# Nanobody edits against a DUF1868 protein

The starting design is a nanobody that rests its CDR2 and CDR3 loops on a patch of helices, strand and loops in a DUF1868 domain-containing protein from Herpotrichiellaceae. All structures and binding outcomes here are predicted rather than measured.

Target: MANSSGPTPRQDSPHTDYPVSIGRKFDPDGNVLPFPGNTIICHLSPDHALFRAMLGLYDALGHHKLASLYTLLPPESWHMTVFEGVTDQTREPHVWPADLPLDAPLSRCTDLFKKKLENFGIEGEPPFQMTIVGYDPLIDGIALRAVPATSADETRLRGLRHRLSEVLQLHHPAHDRYSFHISLAYILRRLENQQHQELSDFLEEYRPKLPPHFEMGIPEFCTFEDMFAFNRQFFLGLAPEKT

Starting nanobody: QVQLVESGGGLVQAGGSLRLSCAASGRTDGLKIMGWYRQAPGKQRELVAAILSYDITLYGDFVKGRFTISRGNAKNTVYLQMNSLSVEDTAVYYCAASSKFGNPIKLSNPGKYDYWGQGTQVTVSS

Predicted complex (target, then binder):
Amino acid sequence: MANSSGPTPRQDSPHTDYPVSIGRKFDPDGNVLPFPGNTIICHLSPDHALFRAMLGLYDALGHHKLASLYTLLPPESWHMTVFEGVTDQTREPHVWPADLPLDAPLSRCTDLFKKKLENFGIEGEPPFQMTIVGYDPLIDGIALRAVPATSADETRLRGLRHRLSEVLQLHHPAHDRYSFHISLAYILRRLENQQHQELSDFLEEYRPKLPPHFEMGIPEFCTFEDMFAFNRQFFLGLAPEKT
Amino acid sequence: QVQLVESGGGLVQAGGSLRLSCAASGRTDGLKIMGWYRQAPGKQRELVAAILSYDITLYGDFVKGRFTISRGNAKNTVYLQMNSLSVEDTAVYYCAASSKFGNPIKLSNPGKYDYWGQGTQVTVSS
């Protein structure tokens, strides 16, 4: 999801037993917390083979003996982040627009981004082909890891991310090394070694049921109030009325 | 809002079957979860079965494959097919629904449900 659903290194939890998202995105009992922001994502289509395979994994994770250690996300929220926006709770120069004061209301940031993206053109670019290469480390969440399928796909996707960074004036520290992923769950407690091994073994046993490839849909500018739903404002390249 | 109406309860001999129905009416478009709880006298309500988006299902441990939850064609109706009933299944069965996402792990908590039916009695005689 925004900022922390990615493979980027996460800061340590404020408590020794809790991953970084606990106390911010979810409480220790797995209830979703208010976490408003905006982002640029591709929702997974329910018509895709990957979505169906993820439903099977989702069901199996819900029945797993370690299920109390994580909280599952709704299938309707499943997406791949293309370019992270901002979150209301994180106001640092590196994760906030350079041309907006750190204390500006979130709504002002969202309106600024909508305006900047109004004429942003990805129209006519081909879809990006992605390869599922496994899972992210079991630290903050349970997520599929994806990479562009070819170097050409990678160049175009990284180029799109660069253009978005420049248009939005939002310059994430690890921008060039961003790792793509699709989150299914957040982990509520640091896993003990045996728990980590059992969950890892289960996930690897499921992996052959995942299709190895998928196409990235048209990126969407979304707002969100929490990690359960990402409200599409528009598809990029399909900006609202032009002058 | 949403109203839930159960039907199909009654008296049945041990080893028998019953099918419960729950019909939702009102503003049902936003419902994310529908399910069944039961409560025997002097006991807490306990999850029997729930059905989520994409027909993902969850069952209480005591079900052991005997019950099946399903959704009707109109999606406003859920059914609980109850087979191999025993006297321990005697309880009031309540339909429940929520407009909030139901993490499968949390569905056992009755506080996660926004709407409840009045209940239908199931009595299993030996």

Numbering is sequential along each chain, not an antibody scheme. In the binder's CDR2, S53 hydrogen-bonds to target E76, Y54 lies against target P46, F51, L55, P75 and E76, and I56 meets target Y58. In CDR3, F101, P104 and I105 provide packing, while N103, K106 and K112 form hydrogen bonds.

Each mutant carries one binder edit and is compared with the reference, the best design so far.

## 1. L58→F

Problem: Binder L58, in CDR2, grazes target H63. What does phenylalanine do here?

Solution: The calculation favors the edit, and the mutant becomes the reference. F58 rests on target G62 and H63, probably because its broad ring covers helix surface that glycine leaves open.

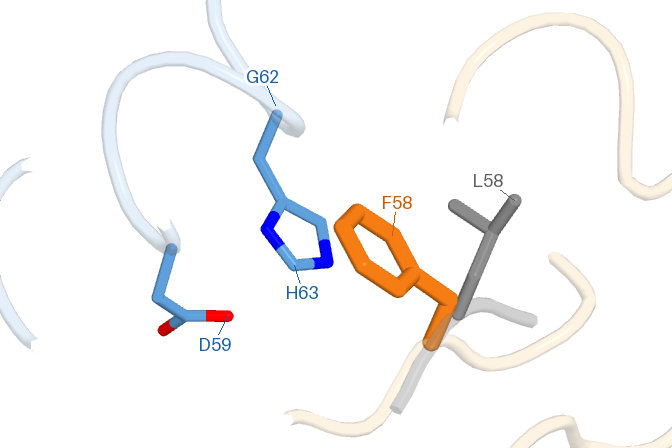
L58→F near target D59, G62 and H63, with the old side chain gray, the new one orange and target residues blue. Only one of the repeated predictions is pictured each time, with dashes for its possible hydrogen bonds; the text follows the consensus of the predictions, so the two can differ.

## 2. S53→R

Problem: Binder S53 hydrogen-bonds to target E76. How does arginine compare?

Solution: The predicted effect is neutral, so serine stays. R53 forms a salt bridge with target E76, but binder Y54 loses contact with that glutamate, perhaps cancelling any gain.

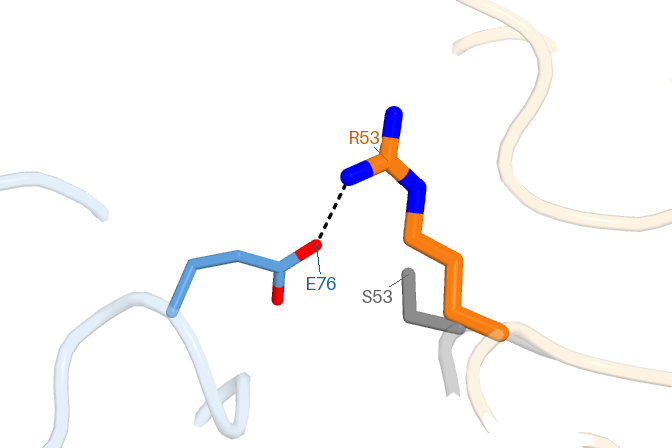
S53→R beside target E76.

## 3. F101→Y

Problem: Binder F101, in CDR3, contacts target Y58, L72, L73, P74 and F228. What follows from adding a hydroxyl?

Solution: The modelled interaction gets stronger, and the edit is kept. Y101 lies against target P74, E76 and F228. A ring with a polar tip may better suit this partly charged surface.

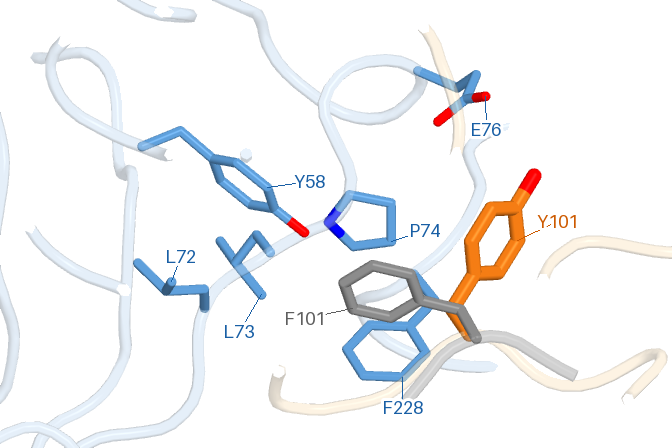
F101→Y among target Y58, L72, L73, P74, E76 and F228.

## 4. K106→L

Problem: Binder K106, in CDR3, leans on target D29 and hydrogen-bonds to its backbone. How does leucine fare?

Solution: It is expected to enhance affinity and joins the reference. L106 settles against target N31. Packing on this loop may be worth more than a hydrogen bond from a flexible lysine.

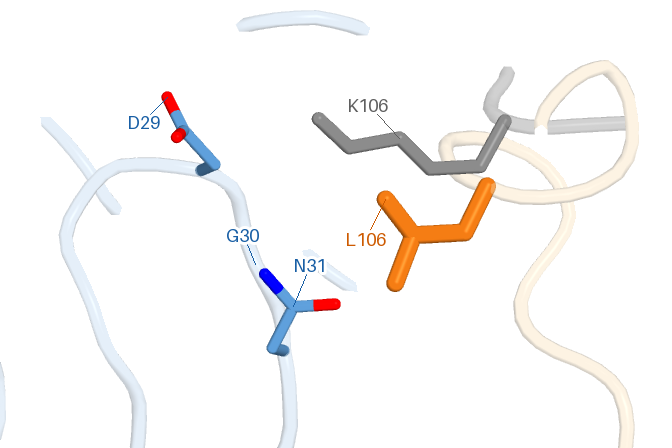
K106→L by target D29, G30 and N31.

## 5. I33→V

Problem: Binder I33, in CDR1, has no lasting target contact. What happens with the smaller valine?

Solution: The predicted effect is strongly negative, and isoleucine stays. V33 also lacks steady contact. Binder L52 and Y101 gain contacts with target Y58, but Y101 loses target E76, F228 and A229, suggesting that I33 helps position the binding loops.

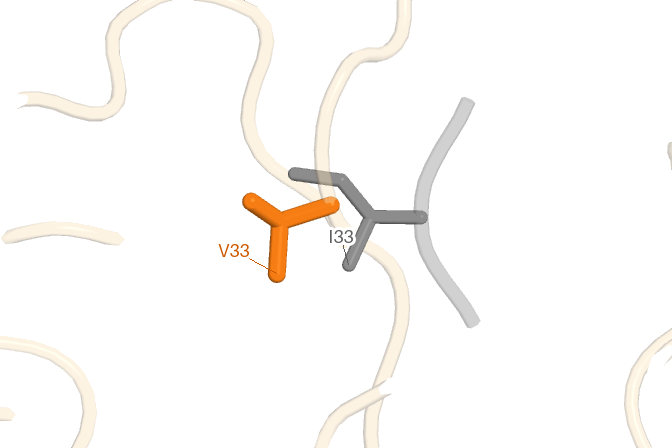
I33→V, with no target residue near enough to draw.

## 6. S53→F

Problem: What if phenylalanine replaces binder S53, the hydrogen-bond partner of target E76?

Solution: The modelled interaction is about as strong, and the reference stands. F53 contacts target Y58, P74 and P75, while binder Y101 loses target A229. The new packing may merely offset the lost bond.

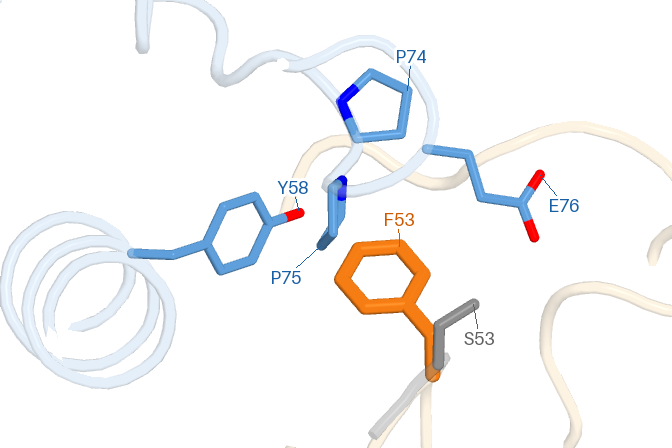
S53→F near target Y58, P74, P75 and E76.

## 7. P104→W

Problem: Binder P104, in CDR3, sits against target Y58 and L72. What is the effect of tryptophan?

Solution: The calculation heavily disfavors it, so proline remains. W104 lies on target G62 and A67 instead, and binder L106 loses target N31. The compact, rigid proline probably both fits this spot and shapes the loop.

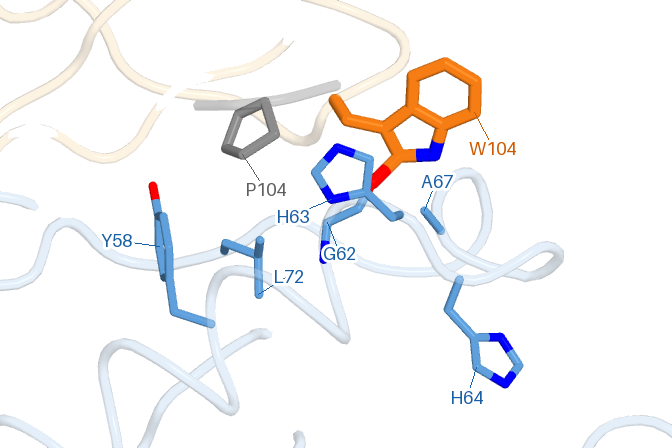
P104→W among target Y58, G62, A67 and L72.

## 8. I105→Y

Problem: Binder I105, in CDR3, only brushes target D29, A67, S68, Y70, T71 and L188. How does tyrosine perform?

Solution: It is expected to reduce affinity sharply and is dropped. Y105 presses on target A67 and S68, while binder N103 loses its hydrogen bond to the target G30 backbone. The bulkier ring may displace CDR3.

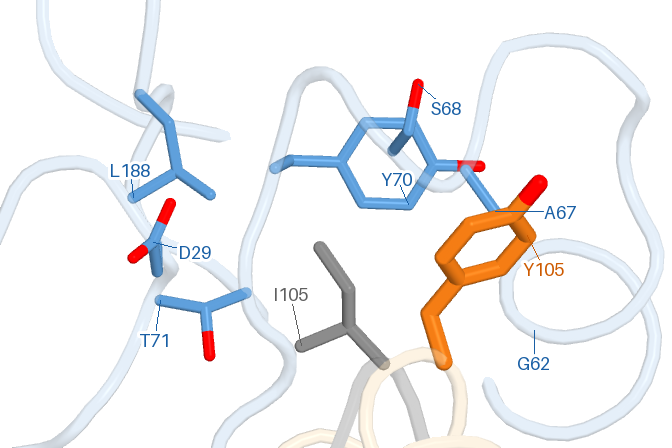
I105→Y near target D29, A67, S68, Y70, T71 and L188.

## 9. Y101→F

Problem: Binder Y101 touches target P74, E76, F228 and A229. What does restoring phenylalanine do in the current reference?

Solution: The modelled interaction gets much weaker, so tyrosine stays. F101 regains its earlier contacts, but binder N103, P104 and L106 lose theirs with target G30, Y58 and N31, respectively. The hydroxyl seems to help seat the whole loop.

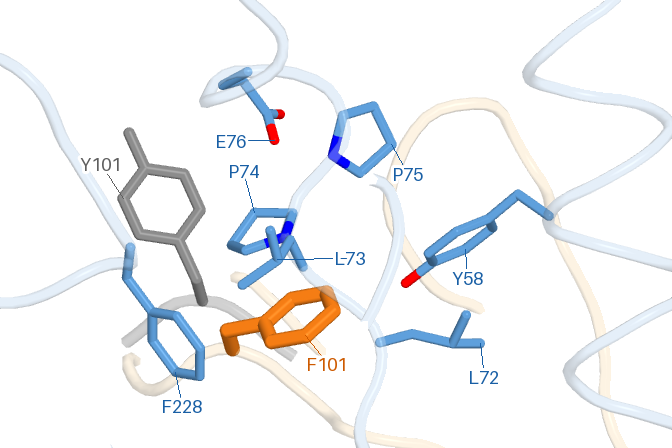
Y101→F among target Y58, L72, L73, P74, E76 and F228.

## 10. Y54→I

Problem: Binder Y54, in CDR2, nestles against target P46, F51, L55, P75 and E76. What happens with isoleucine?

Solution: The edit is strongly disfavored by the calculation and is discarded. The mutant cannot be placed reliably on the target, so its contacts are unknown. Isoleucine is plausibly too short to span this largely hydrophobic patch.

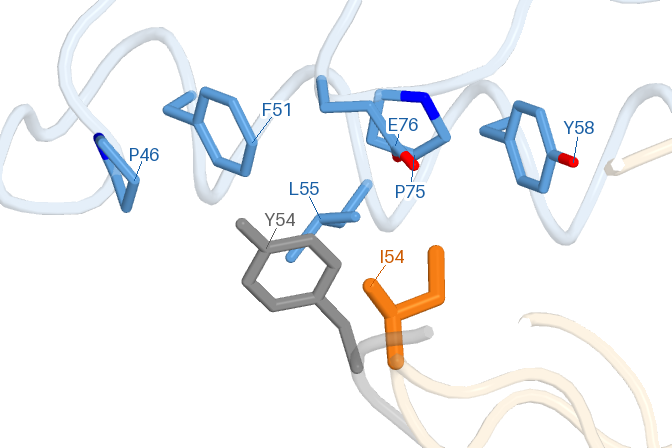
Y54→I with target P46, F51, L55, Y58, P75 and E76.

## 11. L52→V

Problem: Binder L52, in CDR2, makes glancing contact with target Y58. Does valine change anything?

Solution: Predicted affinity hardly moves, and leucine is retained. V52 also skims target Y58, which may explain the tolerance. Elsewhere, binder S53 gains target P75 and binder Y101 loses target A229.

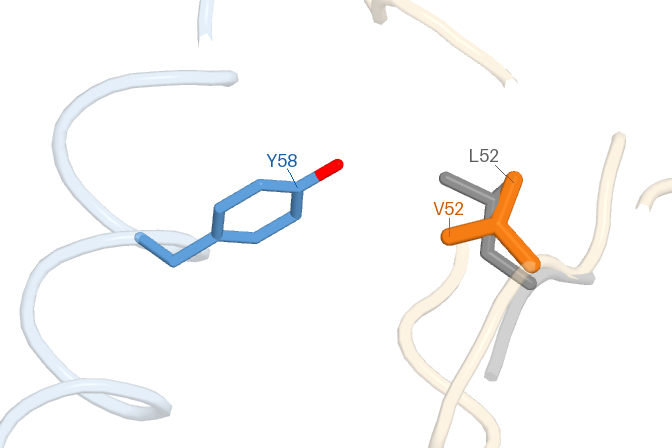
L52→V beside target Y58.

## 12. N103→S

Problem: Binder N103, in CDR3, hydrogen-bonds to target T71 and the target G30 backbone. How does serine compare?

Solution: The predicted effect is positive, giving a new reference. S103 bonds to target T71 and the L72 backbone, and binder I105 now rests on target T71. The shorter side chain probably draws CDR3 closer to this strand.

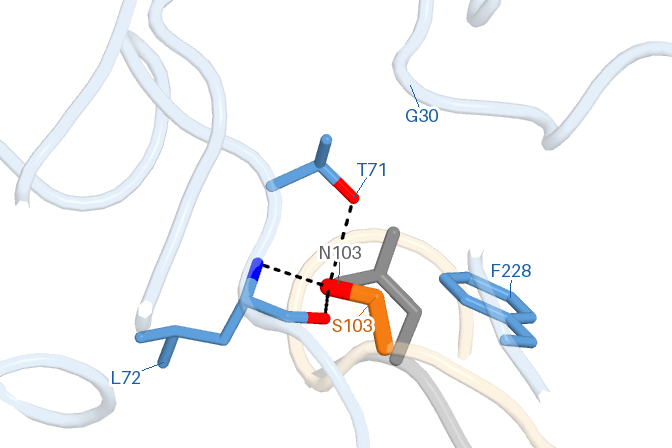
N103→S near target G30, T71, L72 and F228.

## 13. I56→W

Problem: Binder I56, in CDR2, lies against target Y58. What does tryptophan bring?

Solution: Affinity is expected to fall steeply, so isoleucine stays. W56 touches target Y58, D59 and H63 and hydrogen-bonds to D59, but binder F58 loses target G62. The two binder rings may compete for room on this helix.

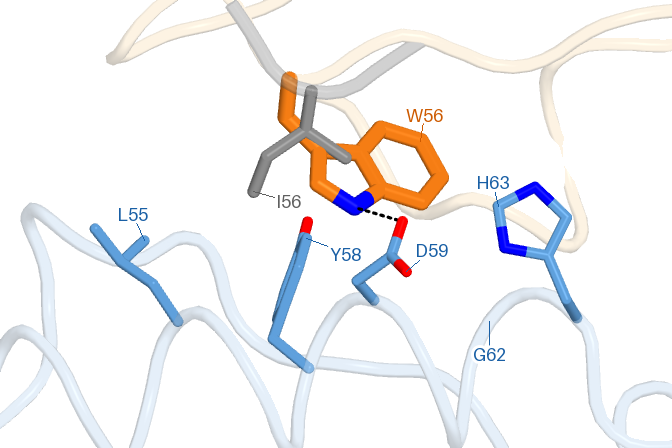
I56→W along target L55, Y58, D59, G62 and H63.

## 14. F58→S

Problem: Binder F58 covers target G62 and H63. What results from serine?

Solution: The modelled interaction gets weaker, and phenylalanine remains. S58 holds no steady contact, and binder T57 loses its backbone hydrogen bond to target H63, although binder Y54 gains target P46. Serine, like leucine, apparently covers too little of the helix.

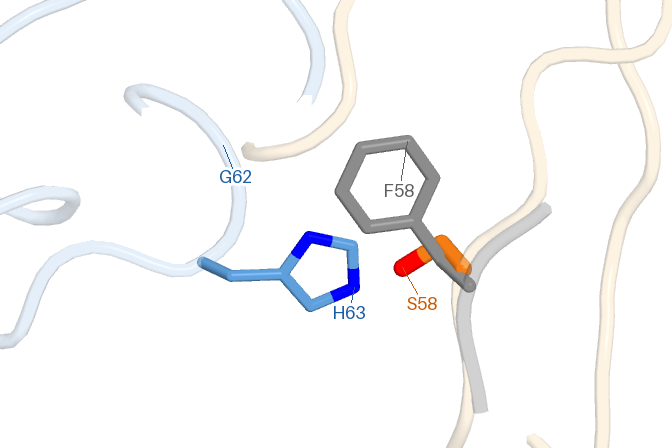
F58→S beside target G62 and H63.

## 15. G102→I

Problem: Binder G102, in CDR3, lightly touches target Y58 and F228. What happens when isoleucine takes its place?

Solution: The calculation favors the edit, which is carried forward. I102 has no persistent target contact, though binder L52 now packs against target Y58. The contacts do not clearly explain the gain; a stiffer loop is one possibility.

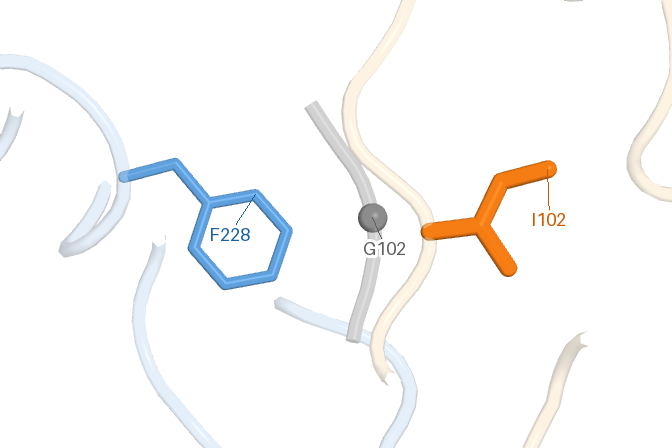
G102→I near target F228.

## What the target wants

The best design combines L58→F, F101→Y, G102→I, N103→S and K106→L. The calculation favors it greatly over the start and models its interface with confidence.

Final nanobody: QVQLVESGGGLVQAGGSLRLSCAASGRTDGLKIMGWYRQAPGKQRELVAAILSYDITFYGDFVKGRFTISRGNAKNTVYLQMNSLSVEDTAVYYCAASSKYISPILLSNPGKYDYWGQGTQVTVSS

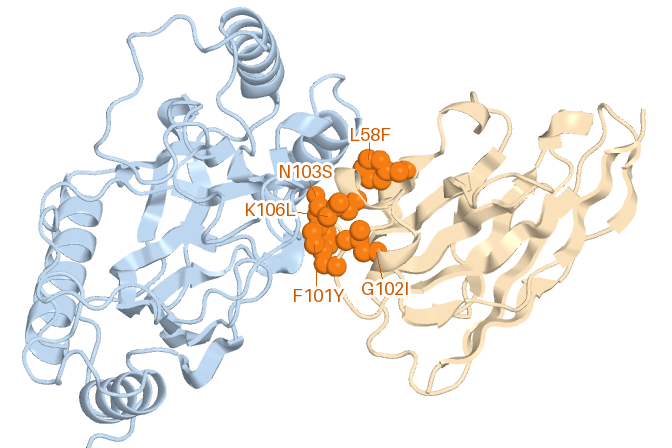
The final complex, with the target pale blue, the binder pale orange and side chains that differ from the start as orange spheres.

In the binder's CDR2, the predictions favor aromatic rings at two positions: Y54 on target F51, L55 and P75, and F58 on target G62 and H63. Between them, the moderately sized I56 suits target Y58 and D59. Binder positions 52 and 53 tolerate the edits tried, without benefit.

In CDR3, they favor tyrosine at 101, which in the final model hydrogen-bonds to target Y58 and the L72 backbone. Small, polar S103 suits the target's T71–L72 strand, with compact P104 and I105 alongside. Isoleucine is preferred to glycine at 102, and leucine to lysine at 106, where it joins binder K112 at target N31.

The predictions argue against large aromatics at binder positions 56, 104 and 105, against removing the rings at 54 and 58 or the hydroxyl at 101, and against trimming binder I33, even though it has no steady contact with the target.